Biochemist: The target is a cupin type-2 domain-containing protein from Debaryomycetaceae, possibly just one domain of it: MMKFVEHKSHNLAPPKRYISGFDNQGRSIINELIDPDIKWTDVSNDSNEHSGQFSLVYATKGFPIDISESNDINFYKKSLQNGVSITIPGGSVMRVVDMAPGSTSPMHRTTSIDYGIVLQGQVEAIMDSGDSVLLNKDDIFVQRGTMHAWRNTSATDYARMIYILISSKPLEVDGKALREDLGGVNGVPRNE

The starting design is a 64-residue minibinder: SEKARLRAYYGELFDAITKQIAKVAHEYLFGENVSPKRRAELKAEALRLVAQQTAALEKWKELR

Predicted starting complex, target first:
């Protein structure tokens, strides 16, 4: 079960997330059963020091996604109860990440395509090769199963990313699969 | 190789500075009874540490 905590970012208001739905007649409505106030979990580095917060804001399994009988919403509710890794094999994750001032994630890889968008602040995407890019608010990074770290360049302010992670096949390089390697990433379970 | 050893050194230095920043940031953000003088000292220290962190990262990038 996930440990939900209060939102801690001193310089950022928490966003809301709305979900659509259907009434008894099949007309489109706003789902009022899922709270728009998103739930936060703490993320710590490998010395148990605060490095930010995650919010799992949607999750699905299977493609095409089955929205019949609220199956996708029910899967998301179970994901909130059980926790999920950074990715869901065969599925998708939408996650908001608030990065503490000066924090940097460990180098890690997921077997996914990740659409990462900077919602607030400035974040550096760092590849294990040494290549990097500075991303400002509204900039987009497409992660293709690469080994990387995310760095908040501000000494005083949280930065915010949103990620949509879609499960992919692992890439083979010289006959070796580049599999999930979460390194020292904490606060999420492993997929195996 | 010497290049690989130096790159590993700067990576470890980066990680150590990152942990120092986390401690300073924690007191700045969540510390009880932090005076305005102490808050200013913590901000100044965080800025210095991020500059050192940036320098270590740039050396690590150069040694790829």
């Amino acid at each position: 079960m996930m440990k939900f905590v209060e939102h801690k970012s001193h310089n950022l208001a928490p966003p809301k997330r709305y979900i659509s739905g259907f009434d008894n007649q099949g007309r489109s409505i706003i789902n009022e059963l899922i709270d728009p106030d998103i739930k936060w979990t703490d993320v710590s580095n490998d010395s148990n020091e605060h490095s930010g917060q995650f919010s799992l804001v949607y999750a699905t399994k299977g493609f095409p996604i089955d929205i019949s009988e609220s199956n996708d919403i029910n899967f998301y509710k179970k994901s909130l109860q059980n926790g999920v890794s950074i990715t869901i094999p065969g599925g998708s994750v939408m996650r908001v990440v608030d990065m503490a001032p000066g924090s940097t994630s460990p180098m890690h890889r997921t077997t996914s395509i990740d659409y990462g968008i900077v919602l607030q602040g400035q974040v550096e995407a760092i590849m294990d090769s040494g290549d990097s890019v500075l991303l400002n608010k509204d900039d987009i990074f497409v992660q293709r199963g690469t080994m990387h770290a995310w760095r908040n360049t501000s000494a005083t302010d949280y930065a915010r990313m949103i990620y949509i992670l879609i499960s992919s096949k692992p890439l083979e390089v010289d006959g070796k699969a580049l599999r999930e390697d979460l390194g020292g990433v904490n606060g999420v379970p492993r997929n195996e | 190789s010497e290049k690989a050893r130096l790159r590993a050194y700067y990576g470890e230095l980066f990680d150590a500075i990152t942990k120092q920043i986390a401690k300073v940031a924690h007191e700045y953000l969540f510390g009880e009874n932090v005076s305005p003088k102490r808050r200013a000292e913590l901000k100044a220290e965080a800025l210095r540490l991020v500059a050192q962190q940036t320098a270590a990262l740039e050396k690590w990038k150069e040694l790829r």

Where do they meet?

Structural biologist: The binder's two helices lie across target loops and strands, from K8 and H50 at one end, past G102, A155 and R151, to the stretch from E124 to S132. All structures and effects here are computed predictions, plausible but unverified by measurement.

Biochemist: Is binding impaired by the binder substitutions R7Y, F30Y and K43M?

Structural biologist: Yes, it is predicted to be severely impaired, with no reliable placement on the target. In the starting design, R7 on helix 1 hydrogen-bonds to the backbone of target D128 and S129, and F30 rests against target K8 and H50. K43 on helix 2 touches target T156. Losing arginine's hydrogen-bond donors could matter, but all three substitutions are suspects.

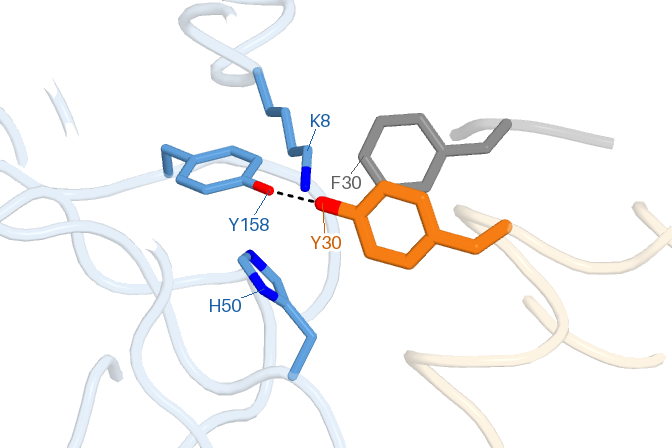
F30Y beside target K8, H50 and Y158, with the old side chain gray, the new one orange and target residues blue. Each close-up shows one of several predicted models, with close polar atoms joined by dashes; the description keeps to bonds found in a majority of the models.

Biochemist: Do R7Q, K43Q and Q53E raise, lower or preserve binding?

Structural biologist: They lower predicted binding and leave the binding position uncertain. Q53, on helix 2, hydrogen-bonds to target R151. Glutamate might seem a natural partner for that arginine, but any benefit fails to offset the combined changes, which also remove the positive charges at 7 and 43.

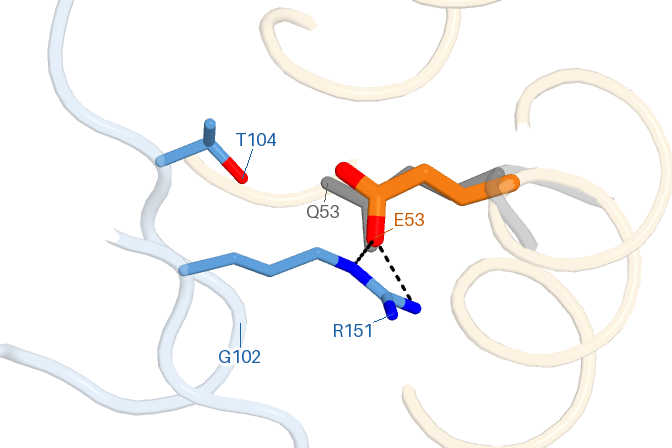
Q53E with target G102, T104 and R151.

Biochemist: Does the F14L, Q53I, K61R variant gain or lose affinity?

Structural biologist: It loses a great deal of predicted affinity and cannot be placed with confidence. F14 on helix 1 lies against target T104 and R151, and leucine lacks its broad, flat face. Isoleucine cannot make Q53's side-chain hydrogen bond. K61 on helix 2 forms a salt bridge with target E124 and a hydrogen bond with S132; arginine keeps the charge but may fit differently.

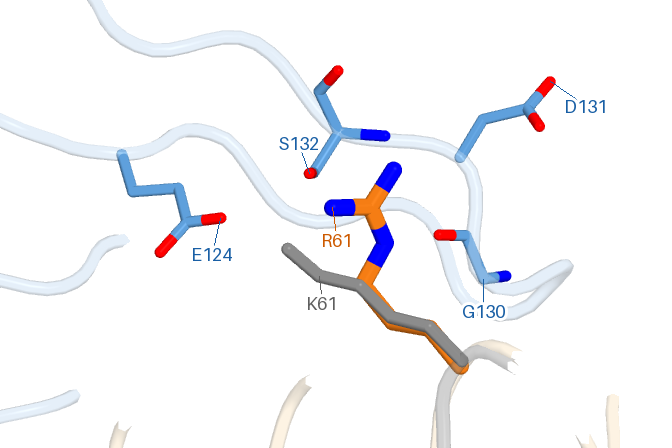
K61R overlaid on the earlier design's pose, with target E124, G130, D131 and S132.

Biochemist: Is binding impaired by R7K, L57R and W60R?

Structural biologist: Yes, the prediction is weaker, with no dependable pose. On helix 2, L57 touches target I126 and R151, while W60 covers target M107, I126, D128 and G130. Despite the acidic residues nearby, this patch is partly hydrophobic, so arginines probably suit it poorly. Lysine at 7 also offers fewer hydrogen-bond donors. The starting design remains the working design.

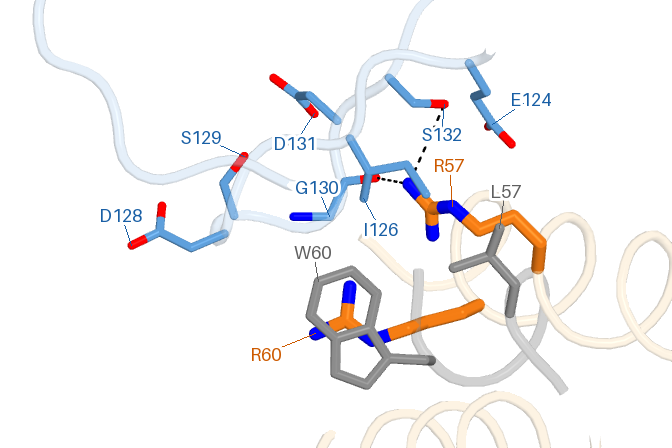
L57R and W60R near target E124, I126 and D128 through S132.

Biochemist: Do A25R and L47E raise, lower or preserve binding?

Structural biologist: They raise predicted binding, and both enter the working design. A25 on helix 1 only grazes target P101. Arginine reaches further, hydrogen-bonding to the backbone of target H50 and P101 and lying along A100 and P101. On helix 2, E47 touches target A155 just as leucine does. Binder K23 loses contact with target E49, and W60 with target M107 and I126. The arginine's bonds are the likeliest source of the gain, though it is not tested alone.

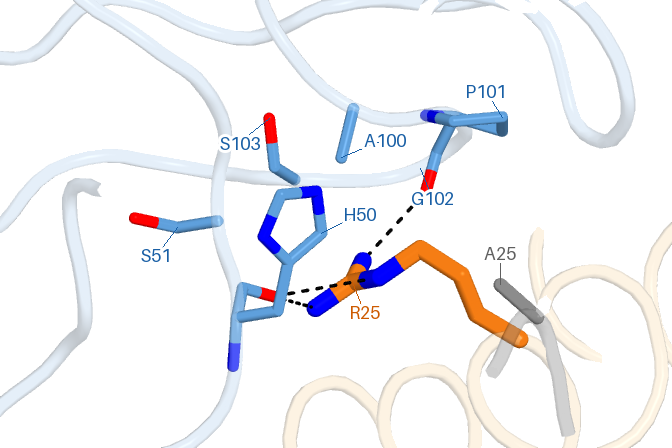
A25R among target H50, S51 and A100 through S103.

Biochemist: Does Q53A with L57Y gain or lose affinity relative to that working design?

Structural biologist: It loses heavily in the prediction, and its placement is unresolved. Alanine cannot make Q53's hydrogen bond to target R151, and tyrosine may be too bulky where L57 fits against target I126 and R151.

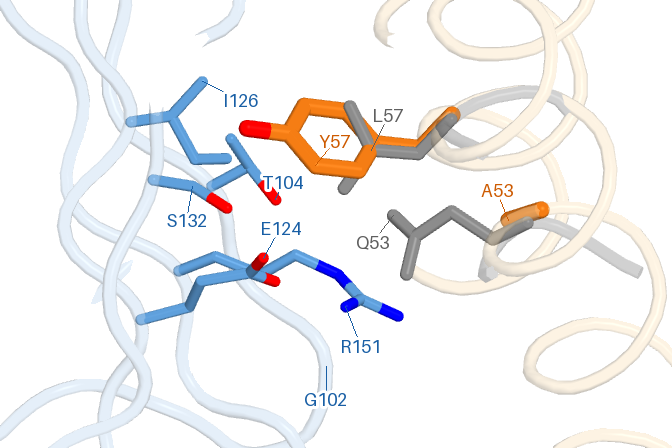
L57Y and Q53A overlaid on the earlier design's pose, near target G102, I126 and R151.

Biochemist: Is binding impaired by A22M, Q53T and W60Y?

Structural biologist: Yes, predicted binding falls sharply, and no trustworthy pose emerges. A22 on helix 1 sits against target E49, where methionine needs more room. Threonine probably lacks Q53's reach toward target R151, and tyrosine offers less surface than W60, which at this stage rests on target G130.

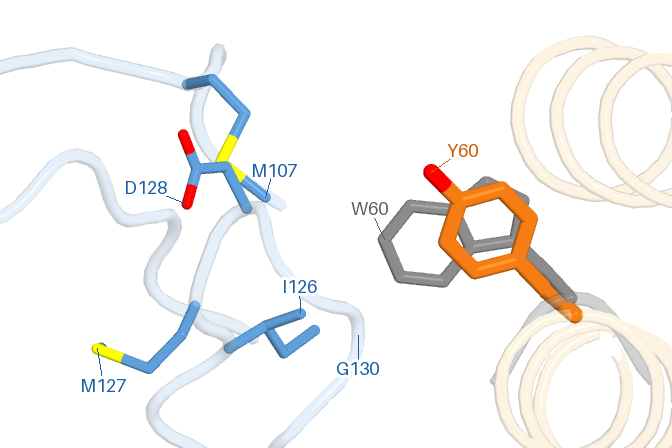
W60Y with target M107, I126, M127, D128 and G130.

Biochemist: Do F30L, K43F and E47D raise, lower or preserve binding?

Structural biologist: They lower predicted binding greatly, leaving the arrangement in doubt. Leucine removes the ring lying against target K8 and H50. Phenylalanine replaces a flexible, charged chain beside target T156, and aspartate, shorter and less favorable in helices, replaces the glutamate touching target A155. Any of these could contribute.

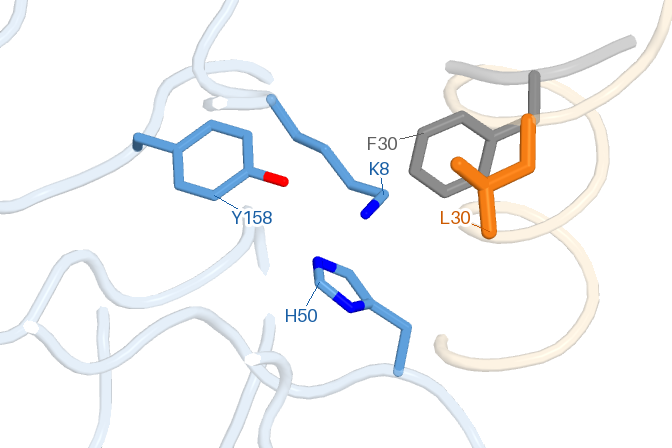
F30L beside target K8, H50 and Y158.

Biochemist: Does the I21M, R39Q, A44E variant gain or lose affinity?

Structural biologist: It gains predicted affinity and becomes the working design. On helix 1, M21 keeps isoleucine's contact with target G102 and also reaches A155, plausibly because its flexible chain fits between those loops. Positions 39 and 44 on helix 2 make no lasting target contact before or after, though they could act indirectly. Binder Q53 also switches its hydrogen bond from target R151 to the G102 backbone.

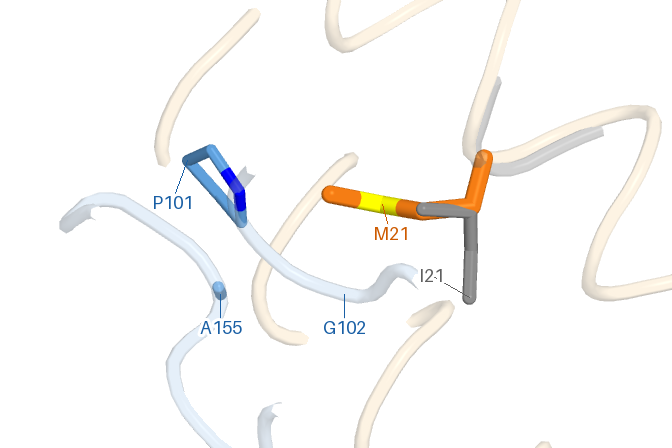
I21M with target P101, G102 and A155.

Biochemist: Is binding impaired by V50Y, T54S and K61Y?

Structural biologist: Yes, badly in the model, which cannot settle on a pose. V50 on helix 2 sits against target A155, where tyrosine may crowd the loop. T54 hydrogen-bonds to target R151; serine keeps the hydroxyl but loses a methyl group. Tyrosine at 61 cannot form the salt bridge with target E124.

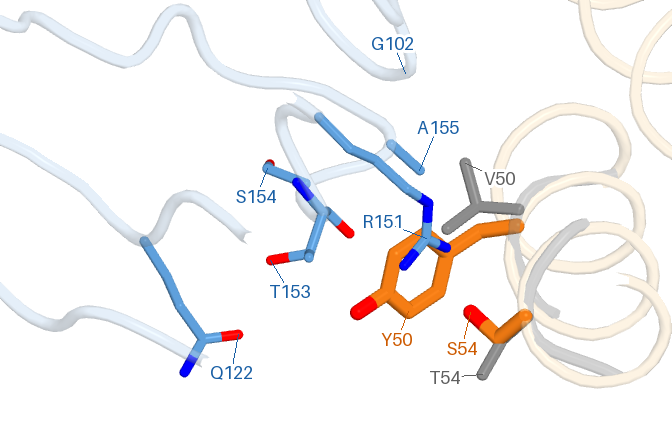
V50Y and T54S overlaid on the earlier design's pose, near target R151 and T153 through A155.

Biochemist: Do Y28D, L29Y and Q53N raise, lower or preserve binding?

Structural biologist: They lower predicted binding substantially, with no convincing placement. On helix 1, Y28 leans on target T156, and L29 nestles against target H10 and Y158. Aspartate removes the first ring, while tyrosine may overfill the leucine's space. Asparagine keeps Q53's amide but may be too short to reach the target's G102 backbone.

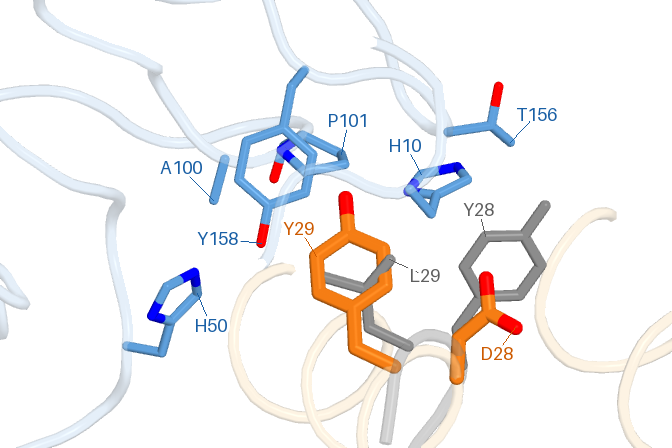
L29Y and Y28D overlaid on the earlier design's pose, near target H10, P101, T156 and Y158.

Biochemist: Does the R5E, G11A, L13E variant gain or lose affinity?

Structural biologist: Neither: predicted affinity is about the same, so these substitutions are not kept. None of these helix 1 positions holds a persistent target contact with either side chain, which may explain the tolerance. Binder L29 picks up a contact with target P101, to no evident benefit.

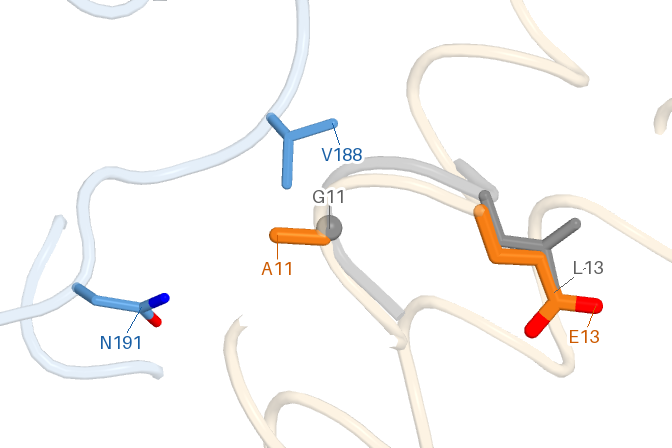
G11A and L13E with target V188 and N191.

Biochemist: Is binding impaired by G11A, A16N and H26Y?

Structural biologist: Not at all; predicted binding is enhanced, and all three join the working design. On helix 1, Y26 brushes target E49 and H50, where histidine makes no sustained contact. Positions 11 and 16 stay clear of the target. Elsewhere, binder R7 regains its hydrogen bond to the target's D128 backbone, and W60 settles against target I126 and D128. Alanine might steady the helix, but G11A also appears in the previous, neutral design, and the direct contacts do little to explain the gain.

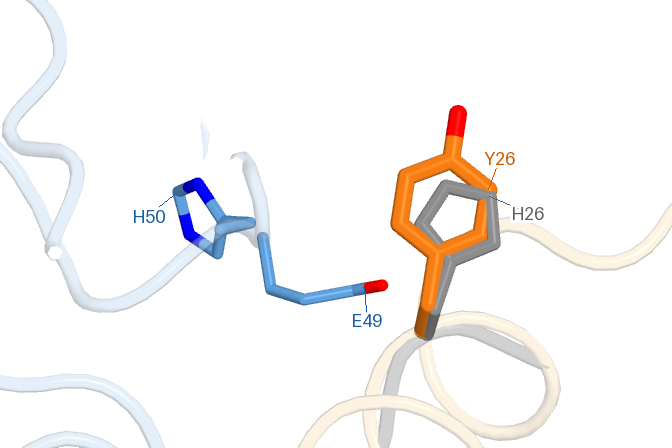
H26Y beside target E49 and H50.

Biochemist: Do K23R, A46L and L57I raise, lower or preserve binding?

Structural biologist: They lower predicted binding. Position 23 has no stable target contact either way. On helix 2, A46 sits snugly against target A155, whereas the larger leucine only skims it. I57 merely grazes target I126 and R151, losing leucine's firmer contact with I126. Binder M21 also loses target A155, and R25 loses target S103, although Q53 recovers its bond to target R151. Shape seems to matter here as well as hydrophobicity.

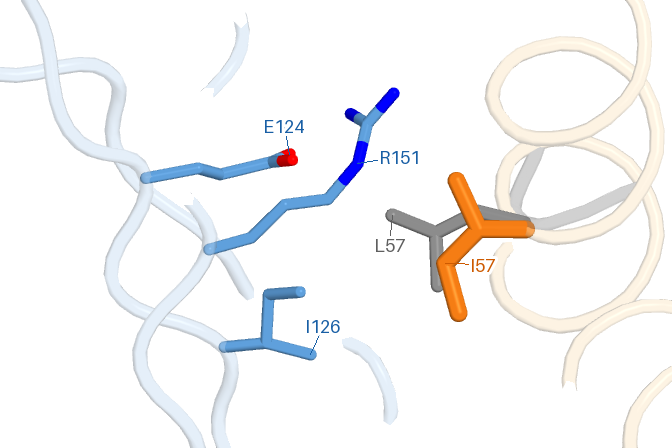
L57I with target E124, I126 and R151.

Biochemist: Does the R25G, A46S, V50N variant gain or lose affinity?

Structural biologist: It loses much of its predicted affinity, and its position becomes uncertain. Glycine removes R25's hydrogen bonds to the backbone of target H50 and P101 and may loosen the helix. Serine and asparagine put polar groups where A46 and V50 meet the nonpolar target A155, probably a poor match.

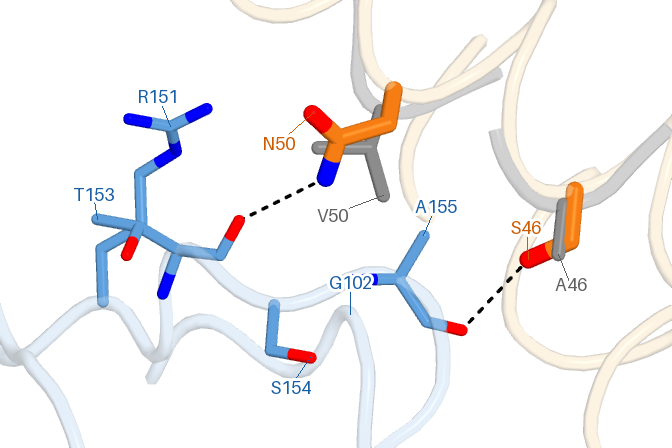
V50N and A46S near target G102, R151 and T153 through A155.

Biochemist: Which design is best overall?

Structural biologist: The working design carrying G11A, A16N, I21M, A25R, H26Y, R39Q, A44E and L47E. It is predicted to bind far better than the start, with a confidently modelled interface: SEKARLRAYYAELFDNITKQMAKVRYEYLFGENVSPKRQAELKEEAERLVAQQTAALEKWKELR

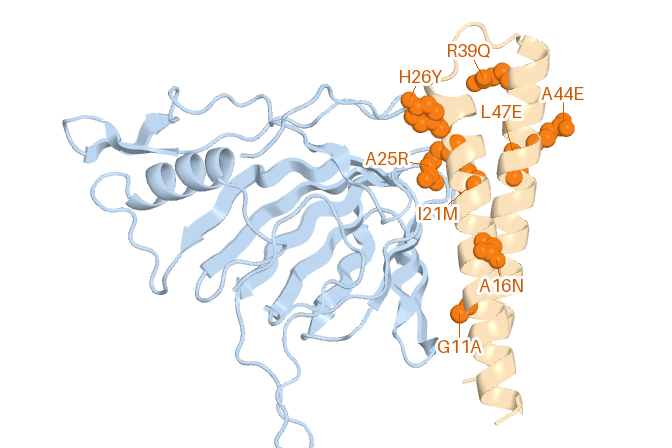
The final complex, with the target pale blue, the binder pale orange and side chains that differ from the start as orange spheres.

Biochemist: What does this target want from a binder?

Structural biologist: The predictions favor long polar side chains that reach its backbone: binder R25 to target H50 and P101, R7 to D128 and S129, and Q53 to G102. They favor small nonpolar A46 and V50, with flexible M21, around target A155, and leucines at 29 and 57 against target Y158 and I126, respectively. Binder rings cover other patches: F14 at target T104 and R151, Y28 at T156, F30 at K8 and H50, and W60 at I126, D128 and G130. Binder T54 hydrogen-bonds to target R151, while K61 and R64 pair with target E124 and D131.

The predictions disfavor bulky or polar replacements at 46 and 50, charge or altered shape at 57, and replacing R7, R25, F30, K43, Q53, W60 or K61, even where the replacement is chemically similar. Because substitutions always come in groups, each of these preferences is an inference.